Designing an antibody against a DUF6922 domain

The site on this DUF6922 domain-containing protein from Flavobacteriales poses a mixed chemical problem. Its helices carry charges of both signs, while its loops present aromatic rings and a hydrophobic C-terminal residue. A binder must cover the greasy surfaces without stranding the polar groups beside them.

Target sequence: MDFEKAYKTIIVRIIEHRKQDEIDKIVHFYGHEKVIKTIRDEIYFLPNYAIDRAIRFFPELKKEEMYCYLNRKDNPYHWI

Starting antibody Fv: VH: QVQLLESGAELARPGASVKLSCKASGYTFTDAWMQWVRQRPGQGLEWIGAIRPKSGTTRYSQKFKGKATLTADTSSSTASMQLSSLASEDSAVYYCARSYDGTSYWGQGTSVTVSS VL: DIQMTQSPSSLSASLGGKVTITCKANQDINFMLAWYQHKPGKGPRLLIYYAAILMSGISSRFSGSGSGRDYSFSISNLEPEDAATYYCLQAKKYPATFGGGTKLEIK

The predicted pose of the binder on its target:
Amino acid sequence: MDFEKAYKTIIVRIIEHRKQDEIDKIVHFYGHEKVIKTIRDEIYFLPNYAIDRAIRFFPELKKEEMYCYLNRKDNPYHWI
Amino acid sequence: QVQLLESGAELARPGASVKLSCKASGYTFTDAWMQWVRQRPGQGLEWIGAIRPKSGTTRYSQKFKGKATLTADTSSSTASMQLSSLASEDSAVYYCARSYDGTSYWGQGTSVTVSS
Amino acid sequence: DIQMTQSPSSLSASLGGKVTITCKANQDINFMLAWYQHKPGKGPRLLIYYAAILMSGISSRFSGSGSGRDYSFSISNLEPEDAATYYCLQAKKYPATFGGGTKLEIK
């Protein structure tokens, strides 16, 4: 797996599994700004609980600025 | 426990219409979109469309515009799909599916057979 | 519409083995891809969403990977109950579209 191509799914998995120490490692590895930008602008799907969790991990995130939240408002679903 | 109970098998003649139903239980019906998918004999899965029960808002695959009409009755927690101008290629198993926030539940399927 | 090319269309494999199925989209779908298992007489079952995230309760023998237009799905340590047809689904743009399916037989 190419870490540069797969980092989005790695971040989603870690957020969904409530692993603060893994969040710290990911921030250390990729850098704070990259992680924030990825969650805000590049991840197209997070379930509602994971959006709330991401904001708790990174209080500078705002739900109304996150693509995964905004994209949801105009679509009936992501998965069937 | 979430359940989607679909109506029974349909046998129809070409040119007729049928209305399939999907009764939901175990969740608040208006919280989730209801989606419809079909599988023709020997073929793969095809997305038909979706309805938001709270507002009645619908989305359709272009292929099924004019063929399928989706409705929802919030008082009975029932989503329905009417298939019109039936032809032999509409013979298939039709599924309803509830999608909500990363969860996925499907009905058992309704068989529709169109024969002349 | 986004077209999904799934391969192979069928395959046969031995118990305890491993299989890999691929889906290619005709445009970038940014991980908005799911994998379903479908057995006769039942509704499809969602196994994997966002290309690689297992649904709760799904065995870790199932895995998904990929990015951009190219995605893969694997089942390791095959069991008899894995005999089914598997489909990918893209959910990047409406209408959602399925791959053509892969029928897996266990011998």

Residues are numbered sequentially along each chain, not by an antibody scheme. All structures and binding outcomes here are computed, not measured. Each variant is built on and compared with the baseline, the best design so far.

1. Is the target predicted to be bound less tightly after light-chain M32Q + L33F? Result: Yes, less tightly. In CDR-L1, M32 lies against target Y44, F45, H78 and W79, while L33 only grazes W79. The variant cannot be placed reliably. Polar glutamine may suit that aromatic cluster poorly, or the bulky phenylalanine may distort the loop.

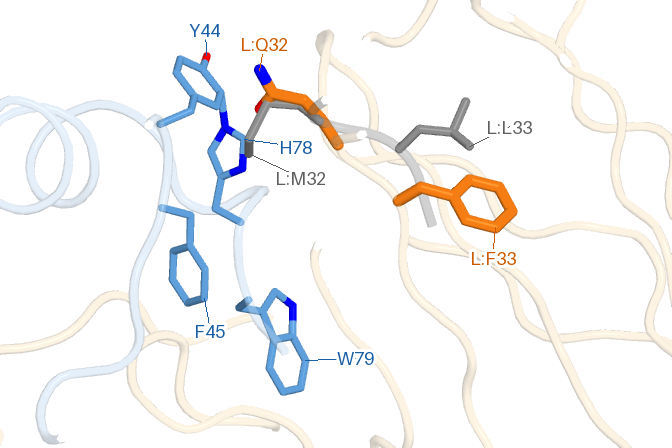
Light-chain M32Q + L33F with target Y44, F45, H78 and W79, showing old side chains in gray, new ones in orange and target residues in blue. In every panel, a dashed line is a polar contact in that particular model; a bond that most other predictions lack is treated as absent in the text.

2. Is heavy-chain S55D + light-chain F31N + K92L expected to increase affinity? Result: Yes, an increase is expected, and all three edits enter the baseline. Light-chain L92 keeps lysine's contact with target Y44, plausibly a better match without the charge. Light-chain N31 only brushes target K8 and T9, which phenylalanine rested on, and heavy-chain position 55 makes no lasting contact either way. No single edit can take the credit.

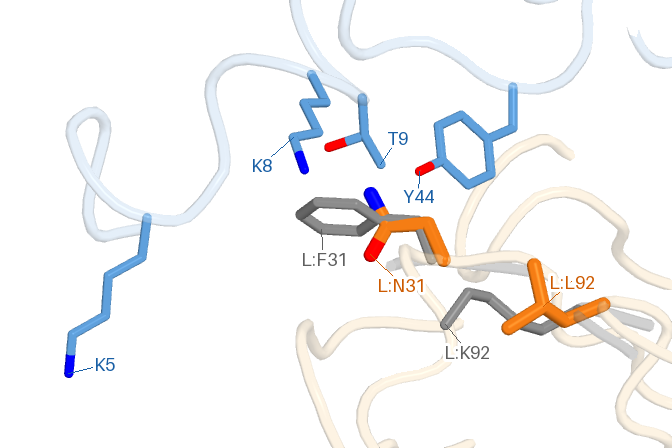
Light-chain F31N + K92L with target K8, T9 and Y44.

3. Which way does predicted affinity move with light-chain N30I? Result: Sharply downward. This CDR-L1 asparagine hydrogen-bonds to target K8 and the backbone of E42 while touching Y44. Isoleucine keeps only the Y44 contact. As this is the sole edit, the lost hydrogen bonds are the likely cause.

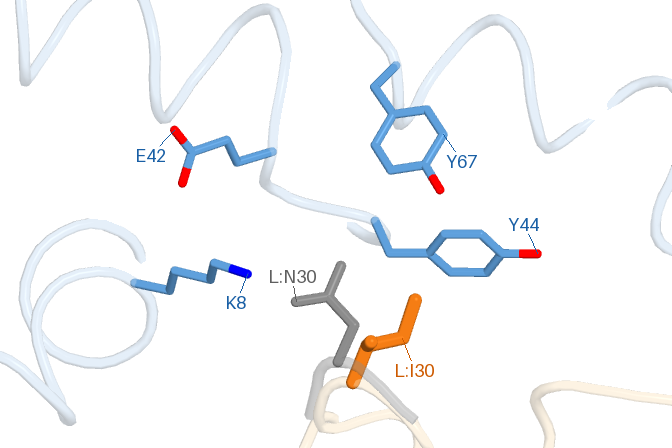
Light-chain N30I with target K8, E42 and Y44.

4. Would you keep or drop heavy-chain W33E + S99Q? Result: Drop it; predicted binding suffers. In CDR-H1, W33 covers target P76, whereas glutamate meets Y77. In CDR-H3, S99 bonds to the target's W79 backbone and touches I80, while glutamine merely skims H78 and I80. The binding geometry shifts, and heavy-chain S104 and W106 lose their hydrogen bonds to the I80 backbone.

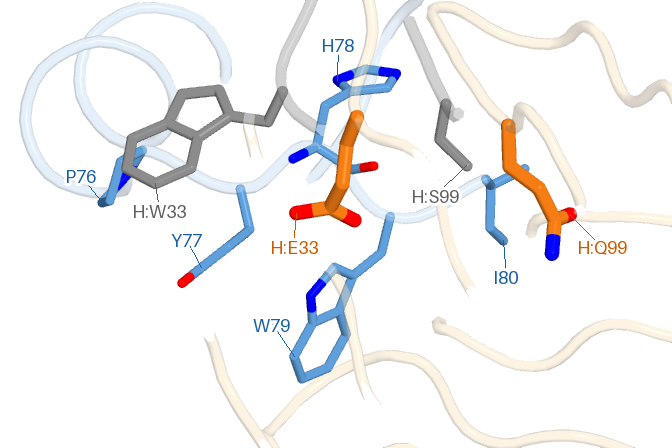
Heavy-chain W33E + S99Q with target P76, Y77, W79 and I80.

5. Does light-chain L92A + Y94H loosen the modelled hold on the target? Result: Yes, it loosens. In CDR-L3, L92 rests on target Y44, and Y94 on N75 and P76. Neither smaller replacement keeps a steady contact, suggesting that this loop needs enough bulk to reach the target.

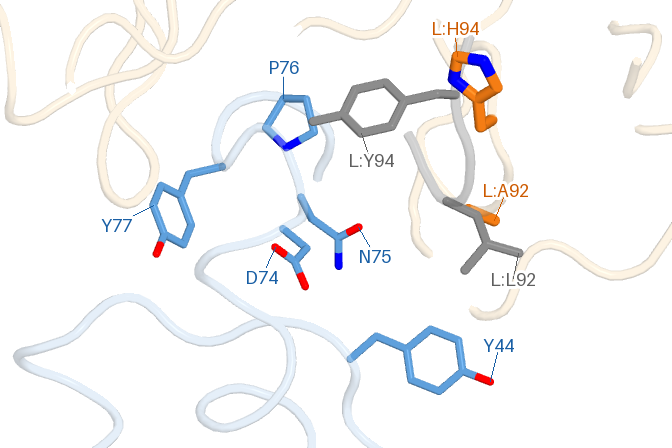
Light-chain L92A + Y94H with target Y44, N75 and P76.

6. Is higher affinity expected from heavy-chain D31G + S99R + light-chain Y49L? Result: No; a large decrease is expected, and no dependable complex emerges. Heavy-chain D31 has no stable contact to lose, but arginine puts a long, charged side chain beside target I80. Light-chain Y49, a framework residue, bonds to target E16 and lies against F45 and W79. Leucine offers neither its hydroxyl nor its ring.

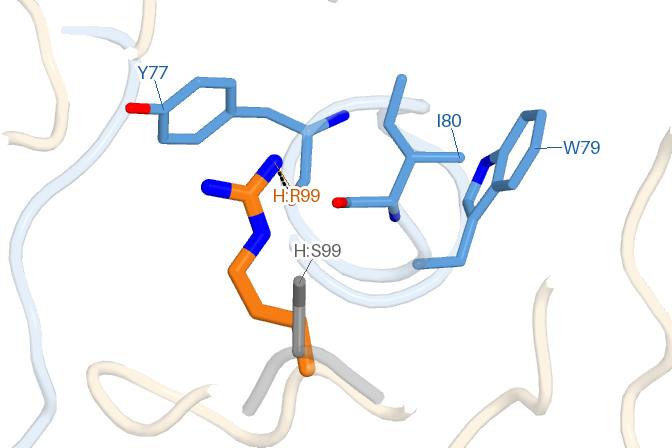
Heavy-chain S99R with target Y77, W79 and I80.

7. Where does computed affinity go with heavy-chain S99Y + Y100V + light-chain A34W? Result: Nowhere much; the baseline stays. Heavy-chain Y99 meets target F45 and W79, keeping a backbone bond to W79, while V100 gives up a faint N48 contact. Light-chain W34 trades alanine's contact with target W79 for F45 and a bond to the I80 backbone. Heavy-chain D101 loses its hold on target P47 and N48, so gains and losses may cancel.

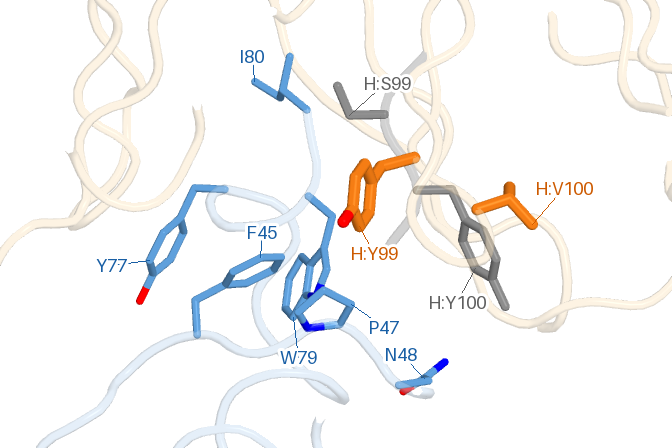
Heavy-chain S99Y + Y100V with target F45, N48, W79 and I80.

8. Is heavy-chain D101S + light-chain A34T + Y49G one to keep or drop? Result: Drop it; modelled binding suffers badly. Heavy-chain S101 still hydrogen-bonds to target N48 and R72 but cannot form aspartate's salt bridge with R72. Light-chain G49 loses tyrosine's contacts, and T34 touches target I80 instead of W79. The complex rearranges, breaking heavy-chain bonds to the I80 backbone.

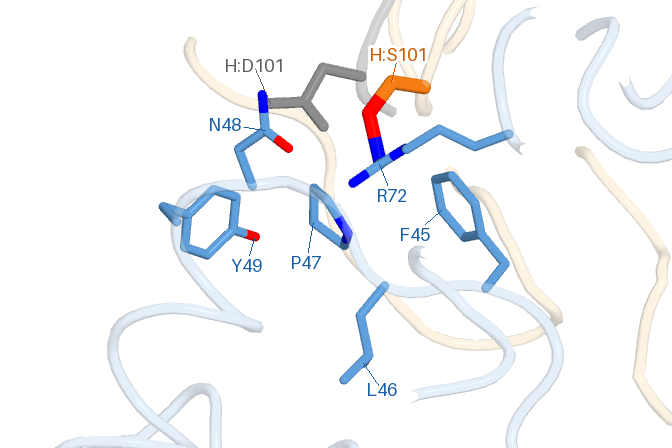
Heavy-chain D101S with target P47, N48 and R72.

9. Is the target predicted to be held less tightly after heavy-chain S99W + light-chain Y49V + I53M? Result: Yes, far less tightly, with no trustworthy structure to inspect. The edits replace the serine beside target I80, the tyrosine bonded to E16, and the isoleucine on V12 and R13. Light-chain Y49 is a suspect, since leucine, glycine and valine there all accompany large predicted losses, though never as lone edits.

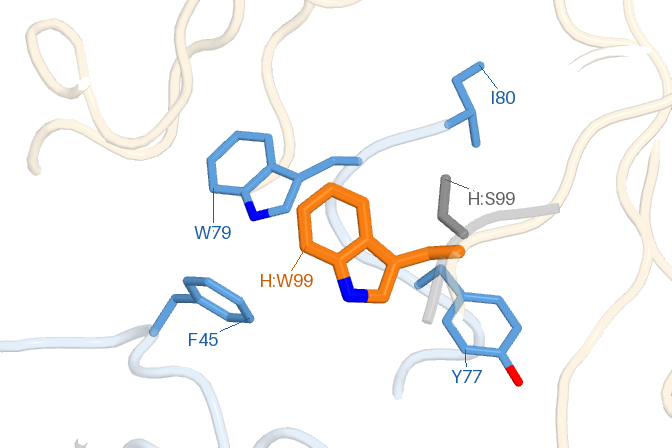
Heavy-chain S99W, laid onto the earlier design's pose, with target F45, W79 and I80.

10. Should heavy-chain A32S + light-chain A96V raise predicted affinity? Result: No; essentially no change is expected, and neither edit is kept. Neither alanine touches the target consistently. The serine doesn't either, and the valine in CDR-L3 just reaches target I80, apparently too lightly to matter.

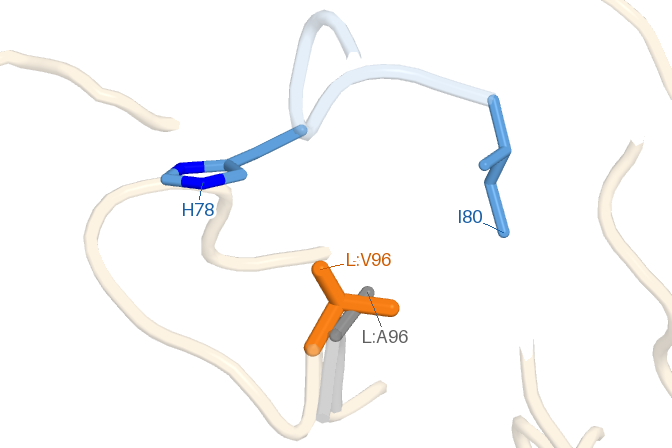
Light-chain A96V with target H78 and I80.

11. In which direction does light-chain Y50N + I53T + L92F move predicted affinity? Result: It stays about level, so the baseline stands. In CDR-L2, N50 exchanges tyrosine's packing on target K8, V12 and W79 for a hydrogen bond to the F45 backbone. T53 meets target E16 rather than V12 and R13, and F92 still covers Y44. Polar contacts may compensate for the lost packing.

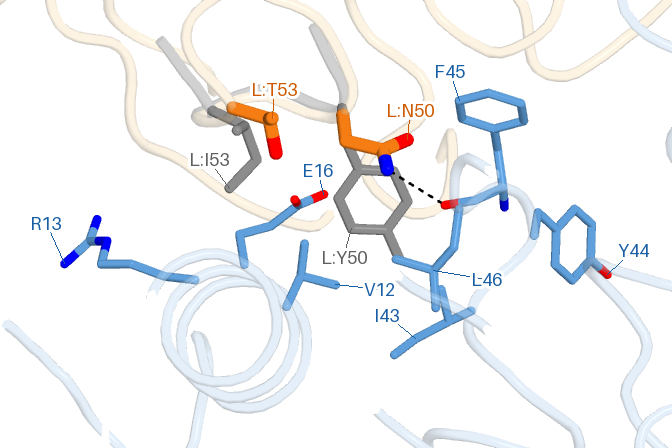
Light-chain Y50N + I53T with target V12, R13, E16 and F45.

12. Would you keep or drop heavy-chain T103D + light-chain I53S? Result: Keep it; predicted binding improves, and both edits join the baseline. Light-chain S53 gives up isoleucine's packing on target V12 and R13 and hydrogen-bonds to E16, a natural partner for a hydroxyl. Heavy-chain position 103 has no steady contact before or after, though an indirect contribution remains possible.

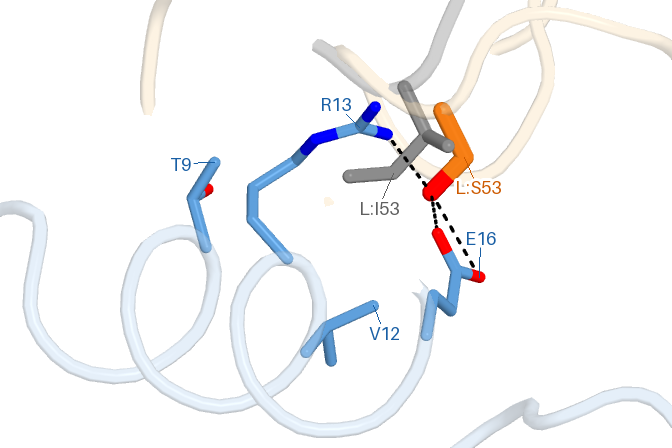
Light-chain I53S with target V12, R13 and E16.

13. Does computed binding weaken after heavy-chain S99D + light-chain Y50L + S53I? Result: Yes, it weakens. Light-chain I53 returns to target V12 and R13, forfeiting the E16 bond, while L50 keeps V12 and adds F45. Heavy-chain D99 loses serine's bond to the target's W79 backbone and sets a charge against W79 and I80. Heavy-chain V37, W47 and A97 also lose touch with I80.

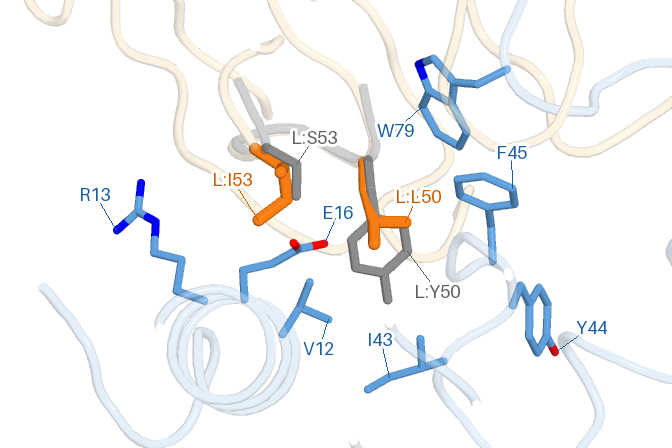
Light-chain Y50L + S53I with target V12, R13, E16 and F45.

14. Is light-chain N31D + S53D expected to increase affinity? Result: No; a large decrease is expected. D31 preserves asparagine's hydrogen bond to target T9. D53 gains a salt bridge with target R13 but sits near E16, probably turning a hydrogen bond into repulsion. Light-chain N30 also loses its bonds to target K8 and E42, so either edit could be responsible.

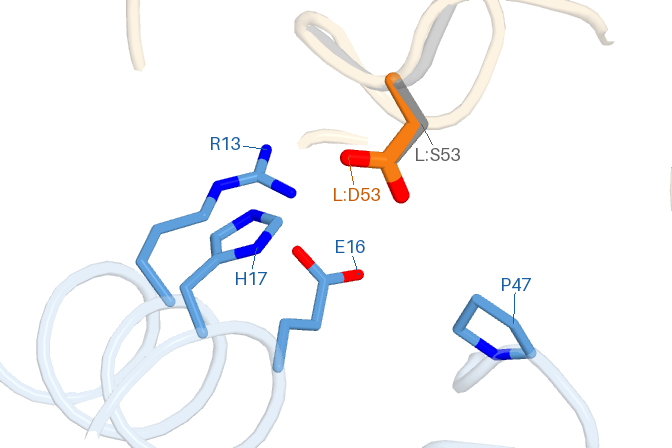
Light-chain S53D, with the old binder laid onto the new pose, near target R13 and E16.

15. Which way does modelled affinity move with heavy-chain G102I? Result: Upward, and the edit is kept. This CDR-H3 glycine hardly reaches target F45 and W79, whereas isoleucine packs against F45 and P47. Light-chain Y49 and Y50 gain contacts with the same patch. The added hydrophobic packing apparently outweighs a lost hydrogen bond between heavy-chain D101 and target N48.

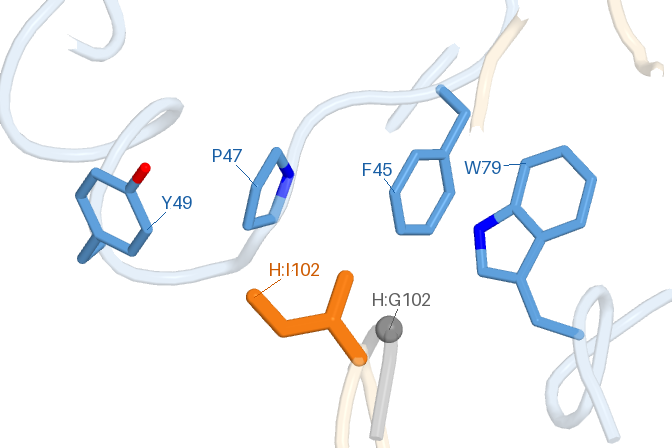
Heavy-chain G102I with target F45, P47 and W79.

The best design carries heavy-chain S55D + G102I + T103D and light-chain F31N + K92L + I53S. It has a confidently modelled interface and is predicted to bind far better than the start.

Final sequence: VH: QVQLLESGAELARPGASVKLSCKASGYTFTDAWMQWVRQRPGQGLEWIGAIRPKDGTTRYSQKFKGKATLTADTSSSTASMQLSSLASEDSAVYYCARSYDIDSYWGQGTSVTVSS VL: DIQMTQSPSSLSASLGGKVTITCKANQDINNMLAWYQHKPGKGPRLLIYYAASLMSGISSRFSGSGSGRDYSFSISNLEPEDAATYYCLQALKYPATFGGGTKLEIK

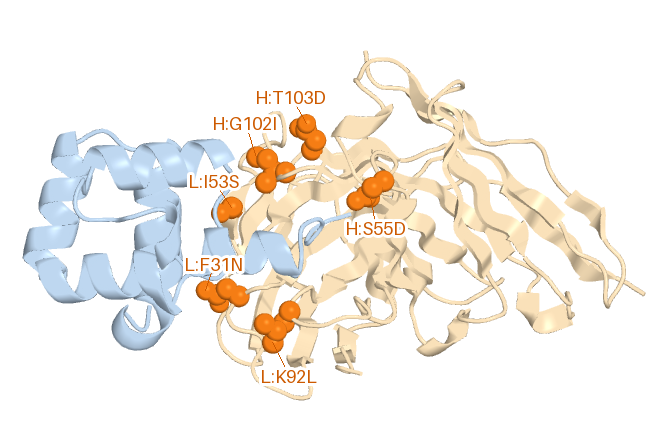
The final complex, with the target pale blue, the binder pale orange and side chains that differ from the start as orange spheres.

What does this target want? The predictions favor hydrophobic cover for its loops: heavy-chain I102 on F45 and P47, light-chain M32 in the aromatic cluster, and a sizeable nonpolar residue at light-chain 92 on Y44. Its terminal I80 nestles among framework residues of both chains, with heavy-chain S104 and W106 and light-chain Y36 bonding to its backbone.

Around that core, they favor matched polar partners: light-chain N30 for target K8 and E42, light-chain Y49 and S53 for E16, and heavy-chain D101 for R72. They disfavor a hydrophobic swap at light-chain 30. With less certainty, because those edits come in groups, they also disfavor removing light-chain Y49, shrinking light-chain 92 and 94, placing an acid beside target E16, or putting a charge at heavy-chain 99.